# Binding a DUF192 domain-containing protein from Candidatus Levybacteria

Target sequence: MYNEIMIKNISKNTIISMDFNLLKDFWNKSKGLINSNIPKTIVFYTRFGIHTFGMKYPIDVIVADKKFKVIAISESLKPNRIFLWKKKGNLVIELEKDVILKTQTEINDFLELNL

Starting minibinder: NEDTIVLDEKDADYILSEALKRFKASGKKTKDALIKFLFISLNEFLKKKGFEPPDPEDQKELFQNGAVLGYFYFLFKEYGIVVPN

Folding the sequences together gives this model.
């Protein structure tokens, strides 16, 4: 497994994901995990919010700032929802459900990943 | 949690409906115009919910932010509404 594509929660010493796919364009960001042939962990930049329309299963969401501090989370976010946050942070990590719980990830934790 | 909010399907339907009313009344046909009306309707809805609307500087990023735009785009396709270019 390549360490450079891992996402770690260094505050909790846990591994959030062994790999991820960084999405860069508008259409890929809009779809997130909707297309099931994309890697299960999706990372992208958006300032404002995400949605789960078109999804068939709940997901976990972590939002971090430019220093990789967790500023927002949504555990088991259901399909057909819009999730918005106020704090400044634009790094979004979409995960399978229960990863936040299993990794003990909380607001203000610091993450480590290579972008 | 006052730092985040989750909107459900009824909220999304209402926001879209309000944005479409503005879009149709404007006579404009562009995707950018529809996106602007979606943002206006979203901000008005958030205000009614007691959630402070996004900073005006963040409005520019909204046009480029696929998450919210993708949500409304899929709603347009699901309801059979043609998304303008």
């Amino acid at each position: 497994m390549y360490n450079e594509i891992m996402i770690k929660n260094i505050s909790k010493n846990t591994i959030i994901s062994m790999d991820f796919n960084l999405l860069k364009d508008f259409w890929n960001k809009s779809k997130g995990l909707i297309n099931s042939n994309i890697p299960k962990t999706i990372v992208f930049y958006t300032r404002f919010g995400i949605h789960t329309f078109g999804m068939k299963y709940p997901i976990d969401v972590i939002v971090a700032d430019k220093k990789f501090k967790v500023i927002a989370i949504s555990e088991s976010l259901k399909p057909n929802r819009i999730f918005l946050w106020k704090k400044k942070g634009n790094l979004v990590i979409e995960l399978e459900k229960d990863v936040i719980l299993k990794t003990q990830t909380e607001i203000n934790d610091f993450l480590e990943l290579n972008l | 949690n006052e730092d985040t909010i989750v909107l459900d399907e009824k909220d999304a339907d209402y926001i879209l409906s309000e944005a479409l009313k503005r879009f149709k009344a404007s006579g404009k046909k562009t995707k950018d115009a529809l996106i602007k009306f979606l943002f206006i309707s979203l901000n008005e809805f958030l205000k009614k919910k007691g959630f402070e609307p996004p900073d005006p500087e963040d409005q520019k990023e909204l046009f480029q932010n696929g998450a919210v735009l993708g949500y409304f785009y899929f709603l347009f396709k699901e309801y059979g509404i043609v998304v303008p270019n």

All structures and binding changes here are computer predictions for each variant, not measurements.

## The binder's helices

Round 1. How does the binder mutation A12N change predicted binding?

Prediction: It leaves binding about as it is. In the first helix, alanine only grazes target F53 and I82, and asparagine only grazes F53 and N80, so the position seems peripheral. The starting design stays.

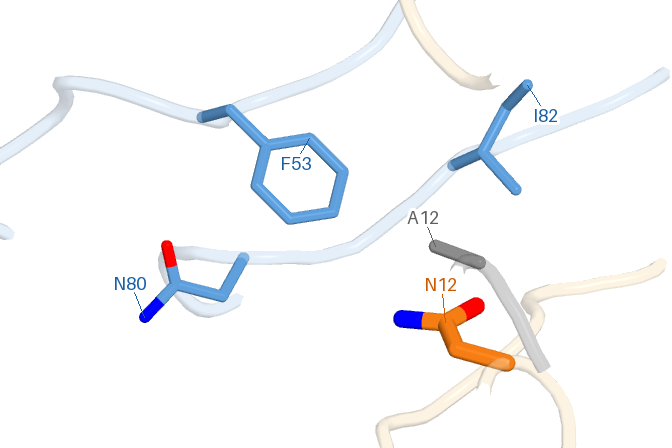
A12N beside target F53, N80 and I82, with the old side chain gray, the new one orange and target residues blue. Here and below, any dashes link polar atoms that lie close in one sampled model; a bond that most other predictions lack is treated as absent in the text.

Round 2. Does F39Y disrupt the modelled association?

Prediction: No, association is essentially unaffected. The second-helix phenylalanine rests against target F48, while tyrosine finds no lasting partner. That aromatic contact appears dispensable, and the mutation is not kept.

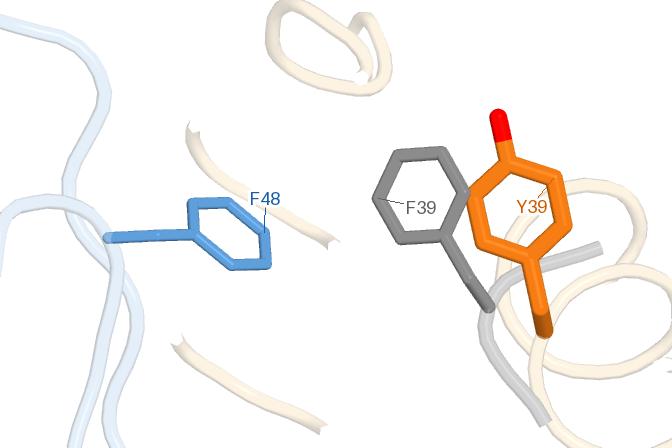
F39Y with target F48.

Round 3. Is Q64R a predicted downgrade from the best design so far?

Prediction: No, it is a lateral move and is not adopted. Neither side chain holds on to the target from this third-helix position, which probably explains the tolerance.

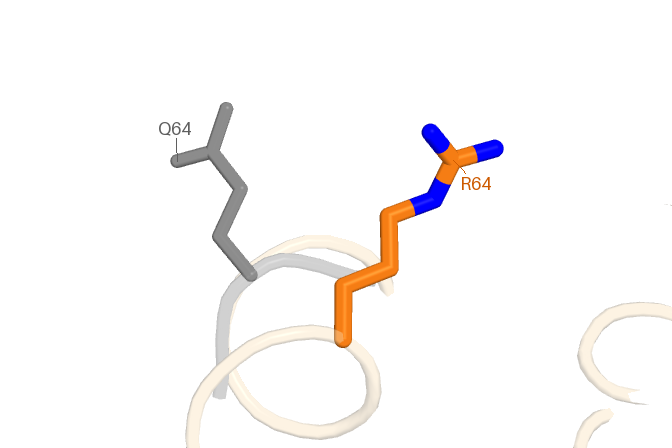
Q64R, with the old binder overlaid on the new pose and no target residue near enough to draw.

## The strand and surrounding positions

Round 4. What happens to predicted affinity with I5Y, L46P and F51E?

Prediction: It falls sharply, and the trio is dropped. Originally, binder I5 pairs its strand backbone with target L84, second-helix L46 touches that same leucine, and loop residue F51 leans on target K86. The variant cannot be placed reliably, so its contacts are unknown. Proline may disturb the helix, but no mutation can be singled out.

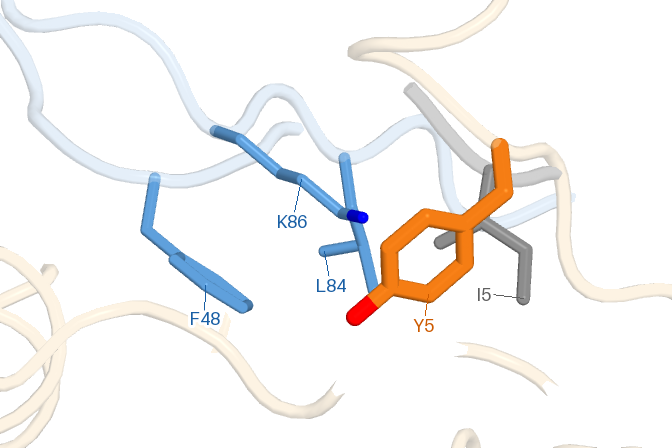
I5Y with target F48, L84 and K86.

Round 5. Does K31W make the modelled binder less sticky?

Prediction: Yes, less sticky, so it is discarded. Neither residue at this second-helix position keeps contact with the target. Elsewhere, binder D3 loses its salt bridge to target K87, and binder E61 leaves target R47. The effect seems indirect, and the contacts do not reveal its cause.

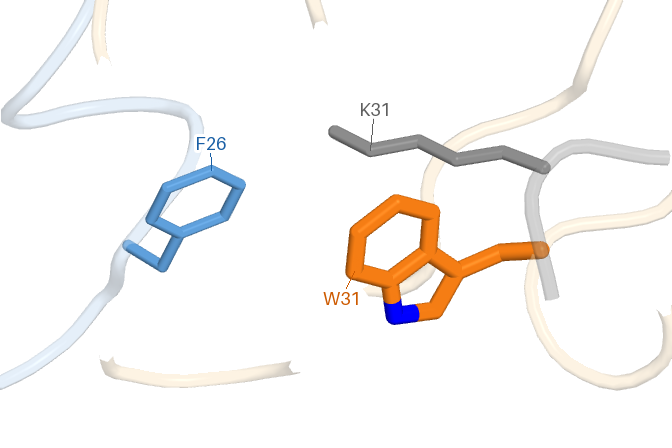
K31W near target F26, with the old binder overlaid on the new pose.

Round 6. Would one expect weaker binding with E9P, P54L and E61L?

Prediction: Yes, weaker binding is expected, and the set is rejected. In the first helix, E9 touches target F53 and hydrogen-bonds to N80, whereas proline meets R81 instead. Leucine at loop position 54 only brushes target F48, where proline sat snugly. Third-helix L61 adds target W27 and F48 to its R47 contact, and the binder repositions. The added hydrophobic contact evidently does not offset the other changes.

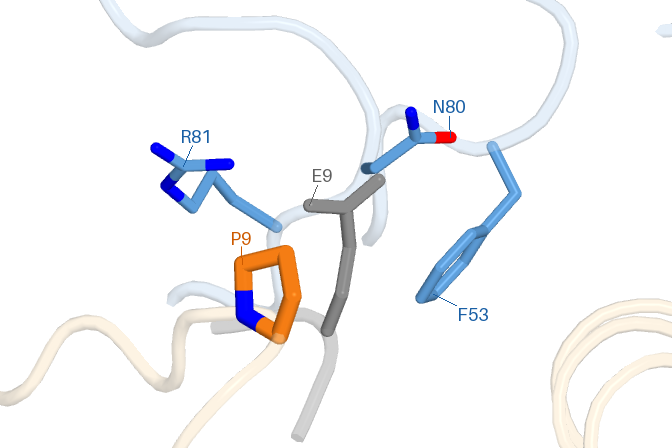
E9P with target F53, N80 and R81.

Round 7. How do L46Y, E61R and F74Y change predicted binding?

Prediction: They erode it severely and are not kept. Binder Y46 retains target L84 and adds a hydrogen bond to the backbone of F48. Third-helix position 74 moves from target H51 to F53. Arginine at 61 loses the glutamate's contact with target R47, plausibly through charge repulsion, though its share of the damage is unknown.

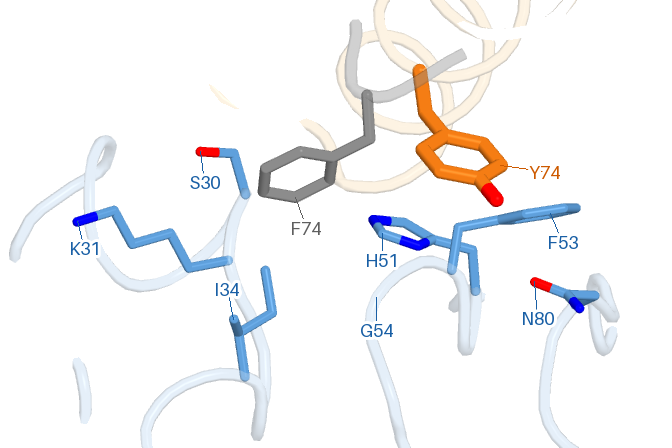
F74Y with target residues including H51, F53 and G54.

Round 8. Does D8P disrupt the modelled association?

Prediction: Yes, badly, so D8 stays. Both residues lie against target R81, in the loop joining the binder's strand and first helix. Proline removes a negative charge beside that arginine and restricts the backbone, either of which could explain the loss.

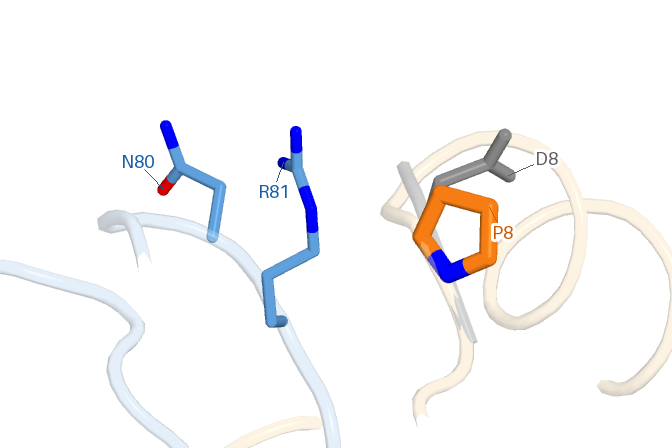
D8P with target N80 and R81.

## The third helix and the loops

Round 9. Is Y71N a predicted downgrade?

Prediction: Yes, a downgrade, and it is set aside. The third-helix tyrosine lies against target H51, F53 and I82. Asparagine hydrogen-bonds to H51 and touches I50 but leaves F53 and I82, suggesting that a small polar group covers this hydrophobic patch poorly.

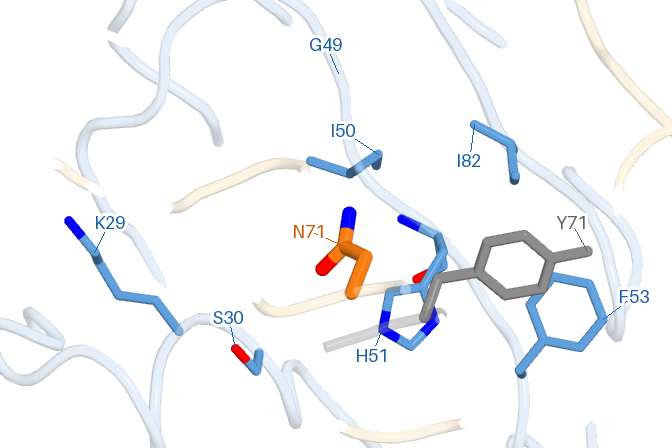
Y71N with target residues including I50, H51, F53 and I82.

Round 10. What happens to predicted affinity with E2D, P54D and V68I?

Prediction: It rises, and this becomes the best design so far. Near the binder's N-terminus, D2 makes a backbone hydrogen bond to target K86, which E2 only skimmed. Binder position 54 trades target F48 for a salt bridge with K87. In the third helix, position 68 moves from target G49 to hydrophobic L84. Both charge pairing and nonpolar contact may help, but their contributions cannot be separated.

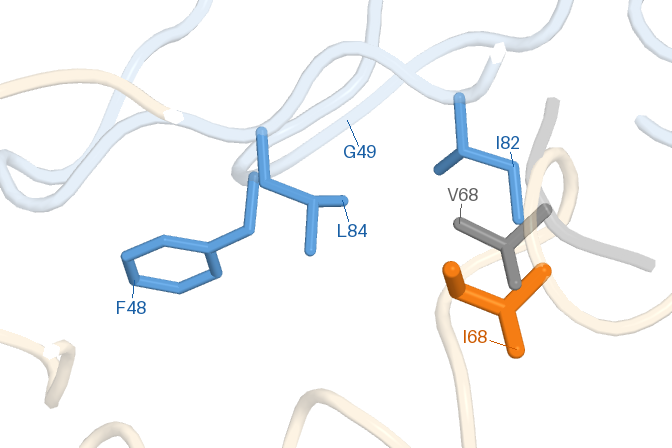
V68I with target F48, G49, I82 and L84.

Round 11. Do E9N, L46R and A67D make the modelled binder less sticky?

Prediction: Yes, much less, and all are discarded. Binder position 9 gives up its hydrogen bond to target N80 and touches F53. Position 46 leaves target L84 and puts a positive charge near R47. Third-helix position 67 swaps target I50 for K29, and the binder settles differently. Repulsion between the arginines is one possible cause.

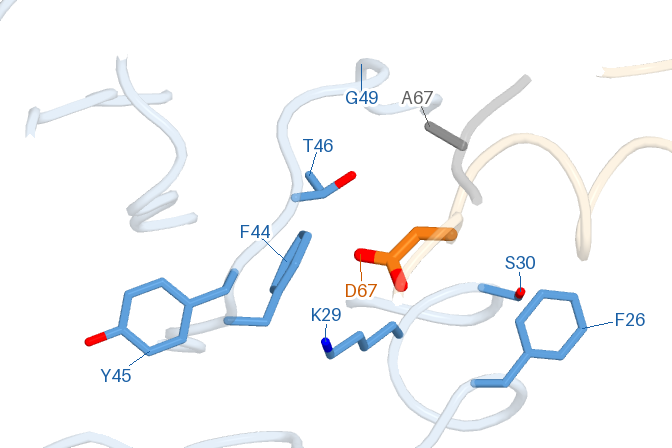
A67D with target residues including K29, F44 and T46.

Round 12. Would one expect weaker binding with A67Q?

Prediction: No, comparable binding is expected, so A67 remains. Glutamine keeps alanine's contact with target I50, reaches F44 and T46, and makes a backbone hydrogen bond to H51. There is apparently room for a longer side chain, but the extra contacts bring no clear benefit.

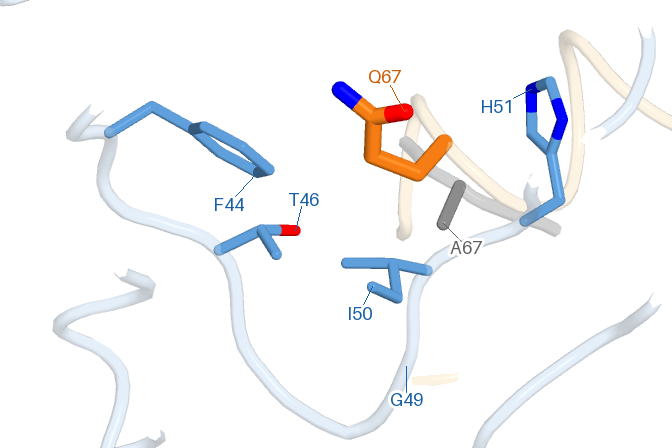
A67Q with target F44, T46, G49, I50 and H51.

Round 13. How does F51D change predicted binding?

Prediction: It boosts binding and joins the best design so far. The binder's phenylalanine lies against target L84, W85 and K86, whereas aspartate makes a backbone hydrogen bond to K86. The binder also realigns, bringing its T4 to target A72 and its L69 to target G49. A small acidic residue may suit this lysine-rich target loop, though the gain could come from the new arrangement as a whole.

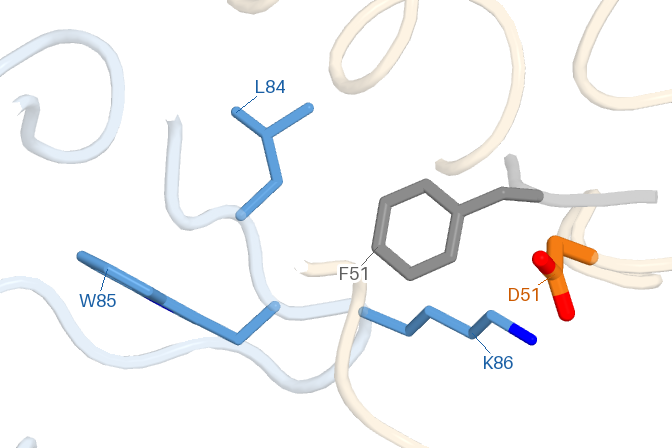
F51D with target L84, W85 and K86.

## The strand and the C-terminal tail

Round 14. Do L7A, L69I and N85R disrupt the modelled association?

Prediction: Yes, severely, and none is kept. In the binder's strand, A7 preserves backbone pairing with target I82 but loses leucine's side-chain contact. Third-helix position 69 loses target F48. At the binder's tip, arginine still touches target F44, I50 and H51 but lacks asparagine's backbone hydrogen bond to K29. Any of these losses could matter.

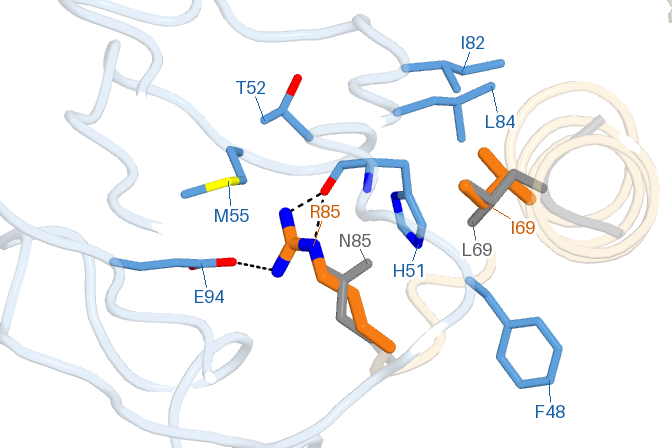
N85R and L69I with target residues including F48, H51, I82 and E94.

Round 15. Is I5P a predicted downgrade?

Prediction: Yes, a large one, so I5 stays. Backbone bonding to target L84 survives, but the side chain moves from K86 to L84. The binder shifts, and its tail residue P84 leaves target F26 and S30. Proline lacks a backbone NH and fits strands poorly, which may unsettle the whole arrangement.

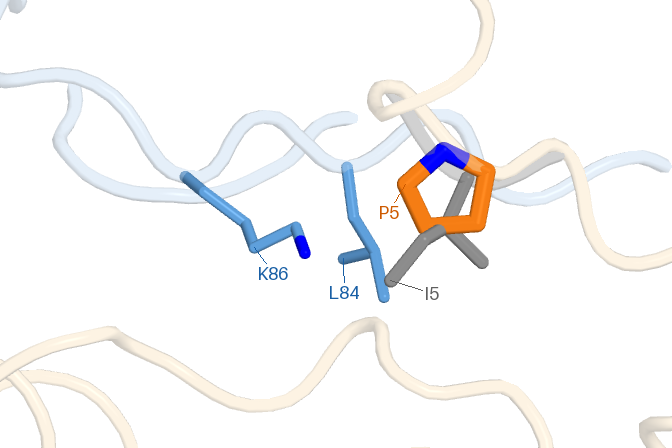
I5P with target L84 and K86.

Round 16. What happens to predicted affinity with V6I, F72L and P84K?

Prediction: It falls steeply, and the set is rejected. Binder strand position 6 keeps target L77 and R81 but loses F83. Third-helix position 72 moves from target F48 to H51. Binder P84 nestles against target F26, K29, S30 and L33, while lysine finds no stable partner. Losing that tail anchor is a plausible cause, but the other mutations and a changed orientation may contribute.

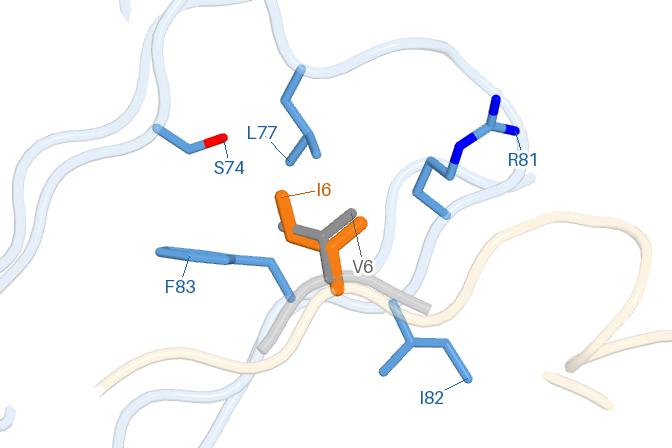
V6I with target S74, L77, R81, I82 and F83.

Round 17. Do I5V, D51E and L62V make the modelled binder less sticky?

Prediction: No, it is about equally sticky, so they are not adopted. Binder V5 keeps backbone pairing with target L84 but loses contact with K86. Binder E51 retains the hydrogen bond to K86 and adds a salt bridge. Third-helix position 62 adds target F48 and K86 to L84. These conservative swaps seem tolerable together.

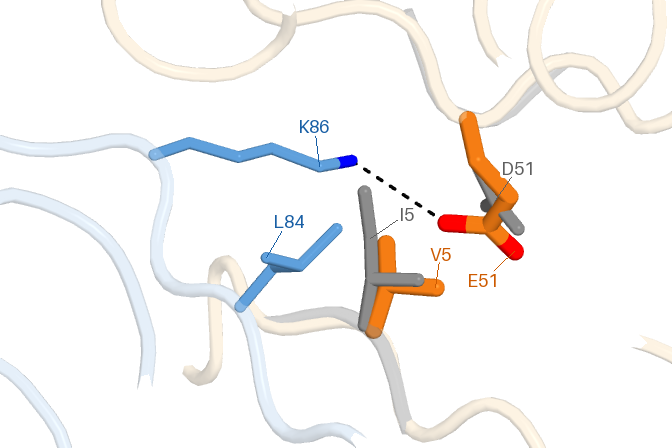
I5V and D51E with target L84 and K86.

## The whole interface

The best design overall carries E2D, F51D, P54D and V68I, and is predicted to bind far better than the start.

Final sequence: NDDTIVLDEKDADYILSEALKRFKASGKKTKDALIKFLFISLNEFLKKKGDEPDDPEDQKELFQNGAILGYFYFLFKEYGIVVPN

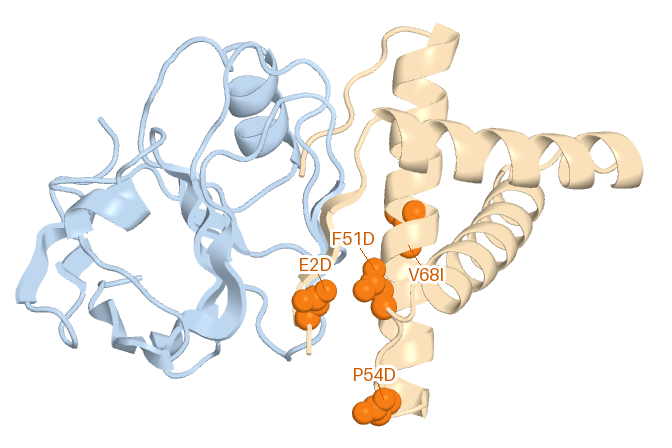
The final complex, with the target pale blue, the binder pale orange and side chains that differ from the start as orange spheres.

The predictions favor a binder strand that pairs with target I82 and L84, using strand-friendly hydrophobic residues such as I5, V6 and L7. They also favor acidic residues facing the target's K86–K88 loop: binder D2 and D51 make backbone hydrogen bonds, while D3, D58 and E61 form salt bridges.

Target F48, I50, F53, I82 and L84 offer a hydrophobic surface, covered in the final model by binder L62, I68, L69, F72, Y73 and F76. In the tail, compact P84 fits against the target's helical face, and polar N85 hydrogen-bonds to target K29 and H51. The individual importance of most of these residues is untested.

The predictions argue against proline at binder position 5 or 8, tryptophan at 31 and asparagine at 71. On weaker evidence from combined mutations, they also discourage replacing binder L46 or P84, trimming L7, and placing positive charge near target R47.